User: The target is an SH3b domain-containing protein from Alphaproteobacteria: MAKSPVFSVFTVCALIVAWSCDTAWAFESYKVAGVAKGDSLTVREEPFDGGKPSEWKEVGRIPADATDVLGTGRSKRVEDQRWLEVSFGTTGGWVNAKFLEGADGFPDLKGETFRCSGTEPFWGVTLGPNGGEYSTPESRTKLTTDRVQPAVGRPFPLLYRLTDANGRKVRATVSHQNWCSDGMSDYDYTFQVLLSDDDNLHEGCCVIER

The starting design is a 76-residue minibinder: NEDPIDKLAKKLYKFVSDREMRSFLDRYVEFLKRRGDPENFPRIVKKYEDMSPEEIYKRFKKMFEWYRRQRRRRRR

Co-folded model of the target and the binder:
């Protein structure tokens, strides 16, 4: 069962300031704040669960100067701390919201490489400005990136215009989708891919490869 | 009549003892039943009907290993 998106971007909580206003986590993207030079933001497998910090694990780190940390739309309050589920590159997990600030607009991701995959059929694609690759358990085929263009009037989603090894035109759309699931894991991605040609449409989920 | 996906799963379970591969198979079967297109199931089953049990295991192991590489660590 997919969870409904959390929608609180317009909440202004002047009357409940004593109970804290949770609007800081309504953004689609964040930048790291309050993390000293030389340190990094720790990403946890799960939020701290109220008195058992030894039971949660570090699953990754985000650079102190990162500006493209993407929210999944999930948050959780543990005691007096708000935790946000985020994605950064190939790292996904929970961070303390006090180390994130909402970012201005959606980041420009045209220069990134997305690593995407779907289930049944099992397929994968890497998508970058300088080329990509389509793969299955049985084969790999290079893709030429002819053009990457954003949606009209905004920096994201992205449309990739591609050509495969046989000269066929292929298109991929990468969009921001909270809780994109491949149905095979407990991991929730923050990007969806739709890959199409004249005959087929493939759906999958992506991370940014870094 | 037995569900084609259940029939296929029984064949695969005979050769899967590894805990990670068993978990992958369980999730794959659940995916097919919950999110798969039933009109595609005969094609999926037919794909494996022409294979020996050893060939089925090798192909499934290849899918599992490919999937792990695509999944890139979310947690460590």
């Amino acid at each position: 069962m997919a969870k409904s998106p959390v929608f609180s971007v317009f909440t202004v909580c002047a009357l409940i300031v004593a109970w804290s206003c949770d609007t800081a986590w309504a953004f689609e993207s964040y930048k790291v704040a309050g993390v000293a030079k030389g340190d990094s933001l720790t990403v946890r497998e799960e939020p701290f669960d109220g008195g058992k910090p030894s039971e949660w694990k570090e699953v990754g780190r985000i650079p102190a100067d990162a500006t493209d940390v993407l929210g999944t739309g999930r948050s959780k309050r543990v005691e007096d701390q708000r935790w946000l589920e985020v994605s950064f590159g190939t790292t996904g997990g929970w961070v303390n919201a006090k180390f994130l600030e909402g970012a201005d607009g959606f980041p420009d991701l045209k220069g990134e490489t997305f690593r995407c995959s779907g289930t049944e059929p099992f397929w994968g694609v890497t998508l970058g400005p300088n080329g990509g690759e389509y793969s299955t358990p049985e084969s790999r085929t290079k893709l030429t990136t002819d053009r990457v263009q954003p949606a009209v009037g905004r920096p994201f989603p992205l449309l990739y215009r591609l050509t495969d090894a046989n000269g066929r035109k292929v298109r991929a759309t990468v969009s921001h989708q909270n809780w994109c699931s491949d149905g095979m894991s407990d991991y929730d991605y923050t990007f969806q891919v739709l890959l199409s040609d004249d005959d087929n449409l493939h759906e999958g989920c992506c991370v940014i490869e870094r | 009549n037995e569900d084609p996906i259940d029939k296929l799963a029984k064949k695969l379970y005979k050769f899967v003892s590894d805990r990670e591969m068993r978990s992958f198979l369980d999730r794959y079967v659940e995916f097919l039943k919950r999110r798969g297109d039933p009109e595609n199931f005969p094609r999926i089953v037919k794909k494996y009907e022409d294979m020996s049990p050893e060939e089925i295991y090798k192909r499934f192991k290849k899918m599992f290993e490919w999937y792990r590489r695509q999944r890139r660590r979310r947690r460590r």

How does it sit on the target?

Expert: Mainly through its second and fourth helices. The binder's Phe24, Tyr28 and Tyr67 gather around the target's Phe122 and Met184, while Trp66 lies against the target's 122–124 and 135–137 stretches. Binder Tyr28 hydrogen-bonds to Glu120, Arg27 forms a salt bridge with Asp186, and an arginine-rich tail follows the fourth helix. All structures and binding effects here are model predictions, so experiments could show something different.

User: What does the binder mutation R74F do?

Expert: Predicted binding is unchanged, so the parent sequence stays. In the tail, Arg74 rests on the target's Gly92. The pose shifts with Phe74, which meets Arg115, Cys116, Ser117, Tyr189 and Val207, while binder Gln70 loses its backbone hydrogen bond to Arg115. Gains and losses may cancel.

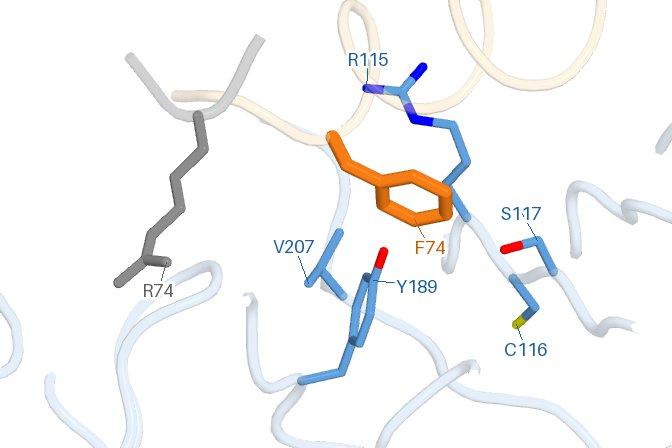
R74F near target Arg115, Tyr189 and Val207, with the old binder laid onto the new pose, the old side chain gray, the new orange and target residues blue. Throughout, dashed lines are the polar contacts of just the one model drawn; the text counts only contacts that most of the models share.

User: And I44Q, in the third helix?

Expert: It makes no appreciable difference to predicted binding and is not kept. Ile44 packs against the target's Glu120, which the polar glutamine only grazes, suggesting that this contact matters little.

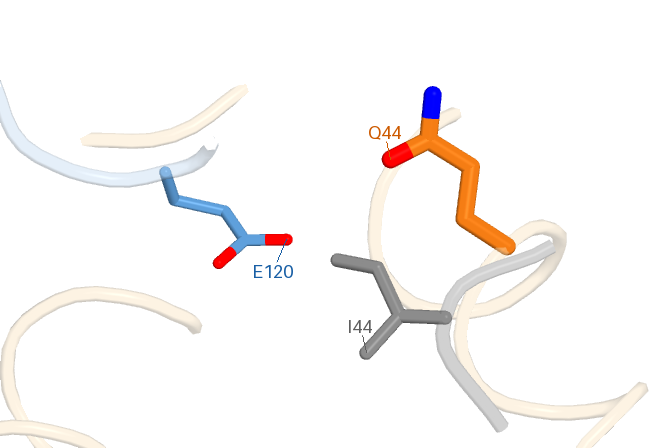
I44Q beside target Glu120.

User: What about R72I in the tail?

Expert: Predicted affinity stays about level, and the parent sequence stands. Arg72 touches the target's Thr90 and sits close to the similarly charged Arg115. Isoleucine removes that repulsion and reaches Tyr187, Tyr189 and Val207, so the contacts don't explain the lack of gain.

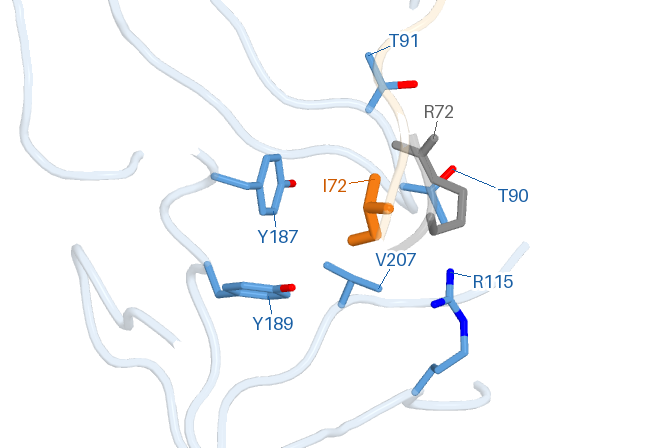
R72I with target Thr90, Arg115, Tyr187, Tyr189 and Val207.

User: How do R27T, Y28N and R71L fare together?

Expert: They are expected to reduce affinity and are dropped. In the parent sequence, Arg27 pairs with the target's Asp186, Tyr28 bonds to Glu120 and covers Phe122 and Met184, and Arg71 touches Ser185. The variant has no reliably modelled pose, and no single mutation can be blamed.

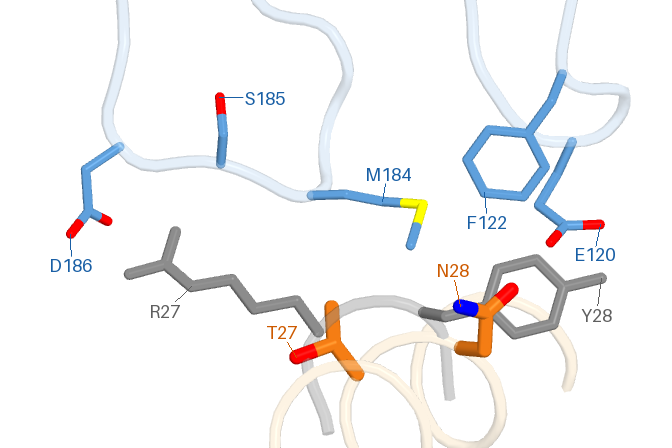
Y28N and R27T with target Glu120, Phe122, Met184 and Asp186.

User: What happens with W66N, in the fourth helix?

Expert: The variant is predicted to bind far worse and is discarded. Trp66 spreads over the target's Phe122, Trp123, Gly124 and Pro137, and hydrogen-bonds to Ser135 and the Thr136 backbone. With asparagine the binder cannot be placed with confidence, probably because a small amide cannot cover that broad surface.

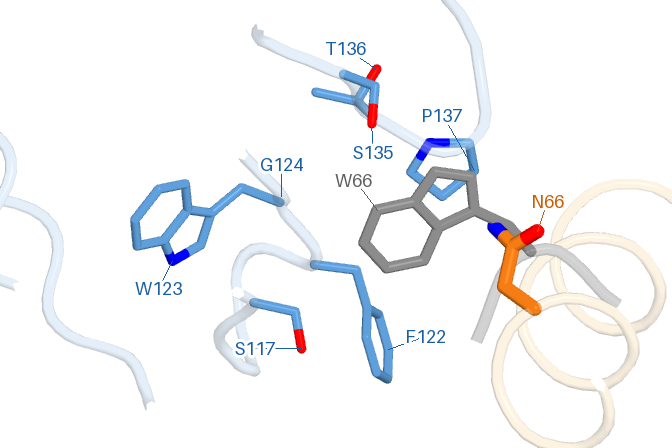
W66N laid onto the earlier design's pose, with target Phe122, Trp123, Ser135 and Pro137.

User: What does R74I do?

Expert: Predicted binding is improved, and this becomes the parent sequence. Position 74 leaves the target's Gly92 for Tyr187, Tyr189 and Val207, although binder Gln70 loses its backbone bond to Arg115. A compact, branched hydrophobe may fit this nonpolar patch better than phenylalanine, which misses Tyr187. Merely reaching the patch seems insufficient, since Ile72 does so without benefit.

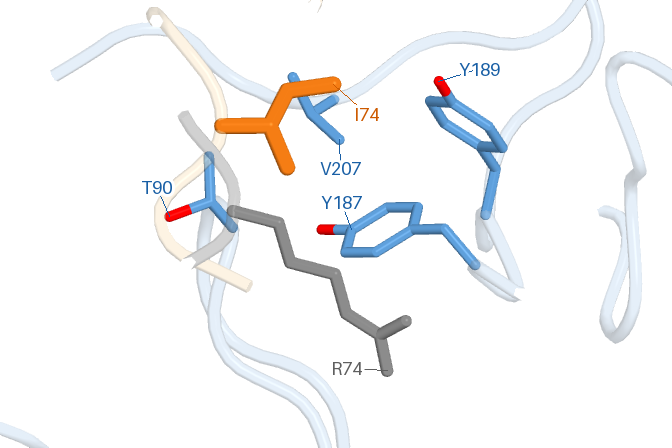
R74I with target Tyr187, Tyr189 and Val207, the old binder laid onto the new pose.

User: What about F24Y with Q70S?

Expert: The pair is predicted to bind worse, so it is left behind. Phe24 packs against the target's Phe122 and Met184, but tyrosine keeps only Met184. Position 70 makes only glancing contact either way. The added hydroxyl may suit this greasy spot poorly, though the trial doesn't separate the mutations.

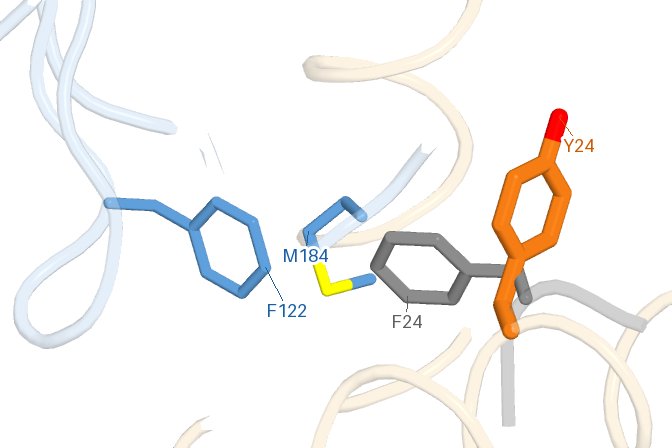
F24Y with target Phe122 and Met184.

User: And R27L, K62S and R76E?

Expert: Predicted binding is sharply reduced, and none is kept. Leu27 still touches the target's Met184 but gives up Ser185 and the Asp186 salt bridge. Ser62 gains a hydrogen bond to the Pro137 backbone, while position 76 loses its faint contacts. Binder Tyr28 also loses its bond to Glu120, and Tyr67 comes off Met184, so disturbance of the central contacts may be responsible.

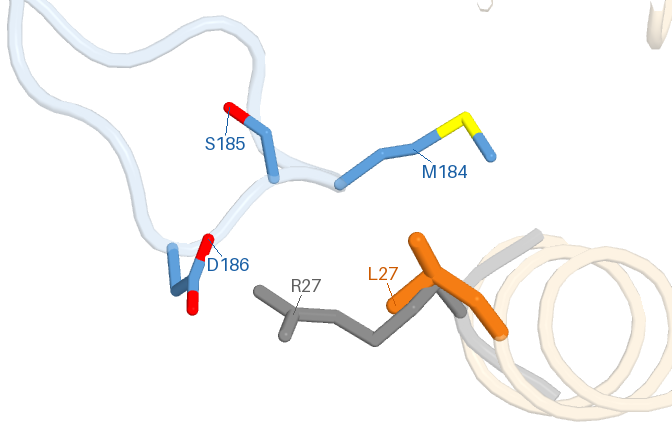
R27L with target Met184, Ser185 and Asp186.

User: How about I44H, W66Y and R76N?

Expert: These are expected to reduce affinity greatly and are dropped. No dependable pose emerges. Ile44 and Arg76 only skim the target in the parent sequence, so replacing the extensively packed Trp66 is the likeliest cause, though it isn't isolated.

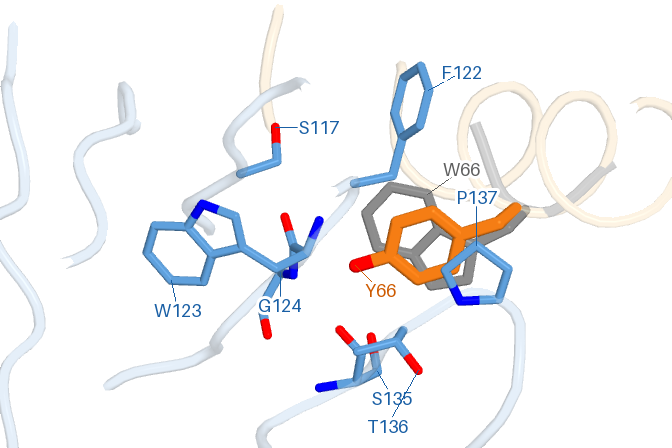
W66Y laid onto the earlier design's pose, with target Phe122, Trp123, Ser135 and Pro137.

User: What comes of R27P, I44V and R73I?

Expert: Predicted binding is essentially unchanged, leaving the parent sequence in place. Pro27 loses the salt bridge to the target's Asp186, and Val44 packs on Glu120. Ile73 removes a positive charge beside Arg115 and makes a backbone hydrogen bond to Thr90, while binder Trp66 loses its bond to Thr136. Tail gains may offset the losses, and the Asp186 bridge does not look indispensable.

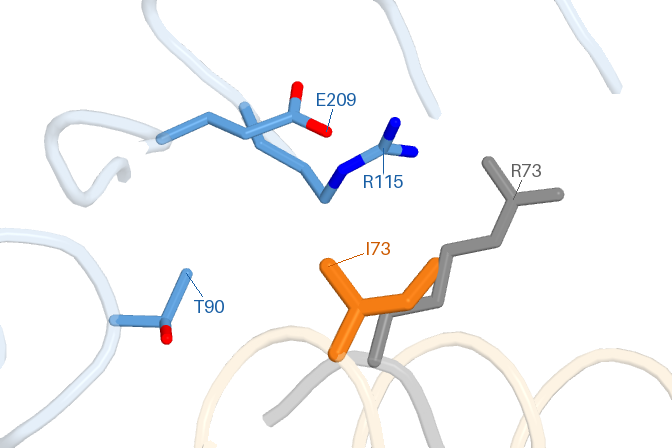
R73I with target Thr90, Arg115 and Glu209.

User: What about F24Y, R27S and Y67I?

Expert: This variant is predicted to bind much worse and is set aside. All three original residues touch the target's Met184, Phe24 and Tyr67 also meet Phe122, and Tyr67 hydrogen-bonds to Asp182. The variant's placement is uncertain, plausibly because so much of that cluster changes at once.

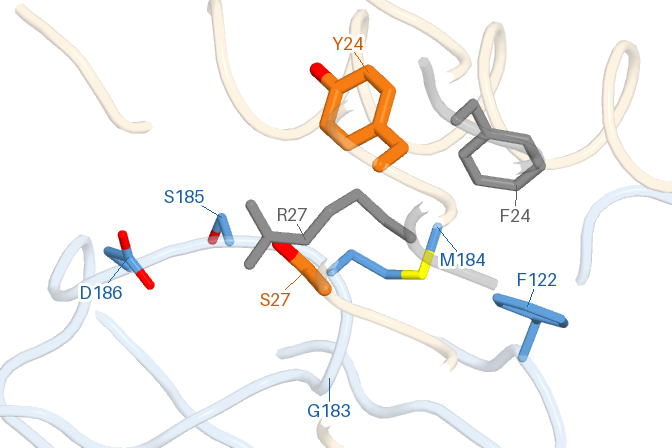
R27S and F24Y with target Phe122, Met184 and Asp186.

User: And R34P, R35K and Y67S?

Expert: Predicted binding is reduced, so they are not carried forward. None of the new residues holds a steady contact. The two arginines only brush the target, whereas Tyr67 packs on Phe122 and Met184 and bonds to Asp182. Serine is probably too short for that job, but proline could also disrupt the second helix.

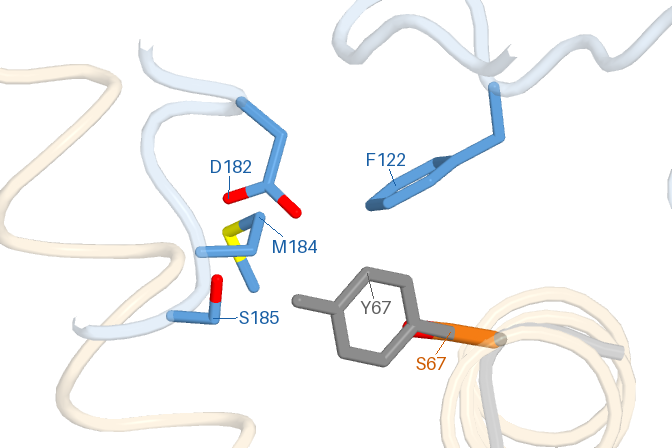
Y67S with target Phe122, Asp182 and Met184.

User: What do W66F and R72K do?

Expert: Together they are expected to reduce affinity, and neither is kept. Phe66 preserves most of the tryptophan's packing but loses the target's Gly124 and the hydrogen bonds to Ser135 and Thr136. Position 72 has no lasting contact before or after, which points toward position 66.

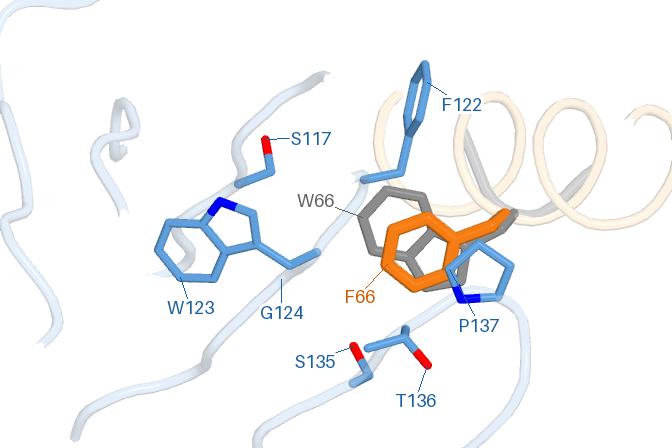
W66F with target Phe122, Gly124, Ser135 and Thr136.

User: And W66F alone?

Expert: It is also predicted to bind worse, so Trp66 stays. The same contacts disappear, along with the bridge from binder Arg27 to the target's Asp186. Phenylalanine is smaller and has no ring NH to donate a hydrogen bond, which may explain the cost in this parent sequence.

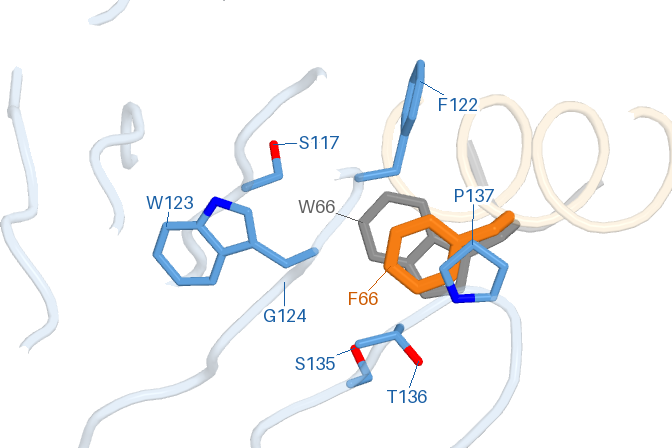
W66F with target Trp123, Gly124, Ser135 and Thr136.

User: How do D18E and R73G fare?

Expert: They are expected to enhance affinity, and both enter the parent sequence. Position 18 has no stable target contact either way. Arg73 sits against the target's positive Arg115, whereas Gly73 makes a backbone hydrogen bond to Thr90. Binder Gln70 and Arg72 gain backbone bonds to Arg115, though Tyr67 slips off Phe122. Less repulsion and more flexibility may let the tail settle, but neither mutation is tested alone.

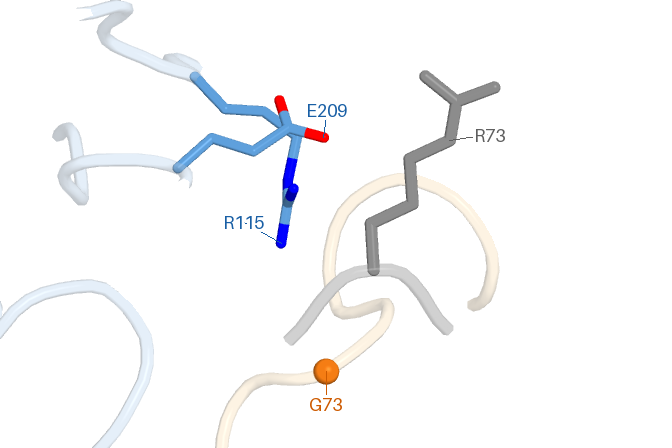
R73G with target Arg115 and Glu209.

User: What about F31L, P53D and K62R?

Expert: Predicted binding is improved, and all three are carried forward. In the second helix, Leu31 keeps the target's Thr119 and Gly183 but trades Glu120 for Met184, a natural partner for leucine. Arg62 packs against Pro137, which lysine only grazes, and position 53 has no steady contact. Binder Tyr67 regains Phe122, and Arg35 bonds to the Thr119 backbone. Snugger packing is a plausible reason, though the credit cannot be divided.

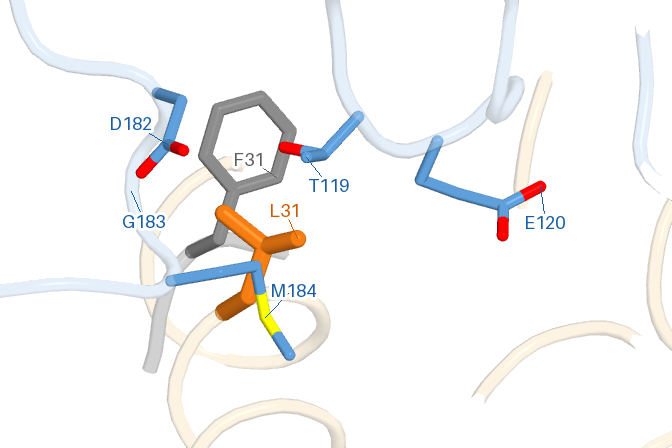
F31L with target Thr119, Glu120, Gly183 and Met184.

User: What does Y28V do?

Expert: It is expected to reduce affinity, so Tyr28 remains. Valine still touches the target's Phe122 and Met184 but cannot hydrogen-bond to Glu120. Binder Ile44 also loses Glu120, and Arg27 loses Ser185. Tyrosine's reach and hydroxyl both seem useful here.

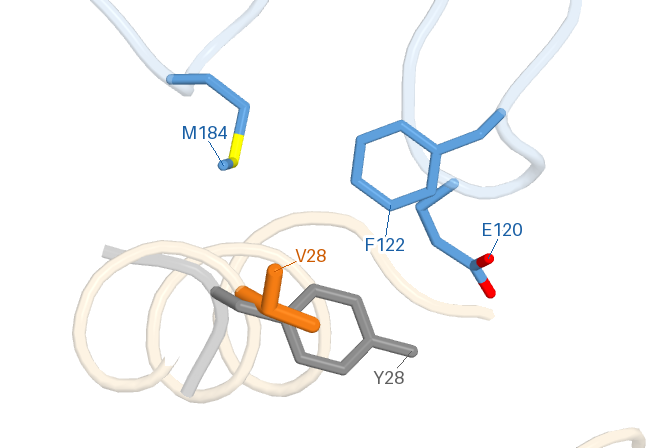
Y28V with target Glu120, Phe122 and Met184.

User: What does W66F do in the current parent sequence?

Expert: Predicted binding is about the same, and the mutation is not adopted. Phe66 again loses the target's Gly124 and the bonds to Ser135 and Thr136. Binder Arg62 leaves Pro137, while Arg71 gains Tyr187. The contacts don't clearly explain the tolerance, although the mutations kept since the earlier W66F trials may cushion the loss.

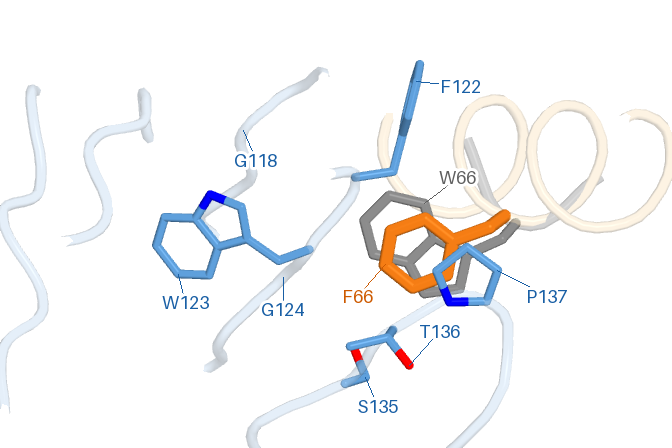
W66F with target Phe122, Gly124, Ser135 and Thr136.

User: Which design comes out best overall?

Expert: The one carrying D18E, F31L, P53D, K62R, R73G and R74I. It is predicted to bind far better than the starting design, with a confidently modelled interface: NEDPIDKLAKKLYKFVSEREMRSFLDRYVELLKRRGDPENFPRIVKKYEDMSDEEIYKRFKRMFEWYRRQRRGIRR

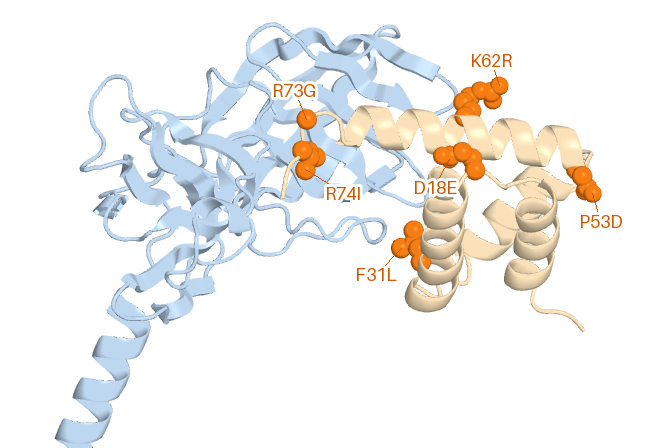
The final complex, with the target pale blue, the binder pale orange and side chains that differ from the start as orange spheres.

User: So what does this target want from a binder?

Expert: The predictions favor a hydrophobic cluster around the target's Phe122 and Met184, edged with hydrogen bonds. Binder position 66 needs a large aromatic, with tryptophan the safest and phenylalanine tolerated only in the most improved background. Tyr28 and Tyr67 combine packing with bonds to the target's Glu120 and Asp182. Phe24 and Leu31 complete the cluster, though the support for positions 24, 31 and 67 comes from combined mutations.

In the tail, the predictions favor isoleucine at 74 against the target's Tyr187, Tyr189 and Val207, and probably glycine at 73, letting the backbone bond to Thr90 and Arg115. Binder position 44 tolerates some change, and Arg27's bridge to Asp186 looks replaceable. They argue against a small polar residue at 66, shrinking either tyrosine and, more tentatively, adding a hydroxyl at 24 or keeping a positive charge at 73 beside the target's Arg115.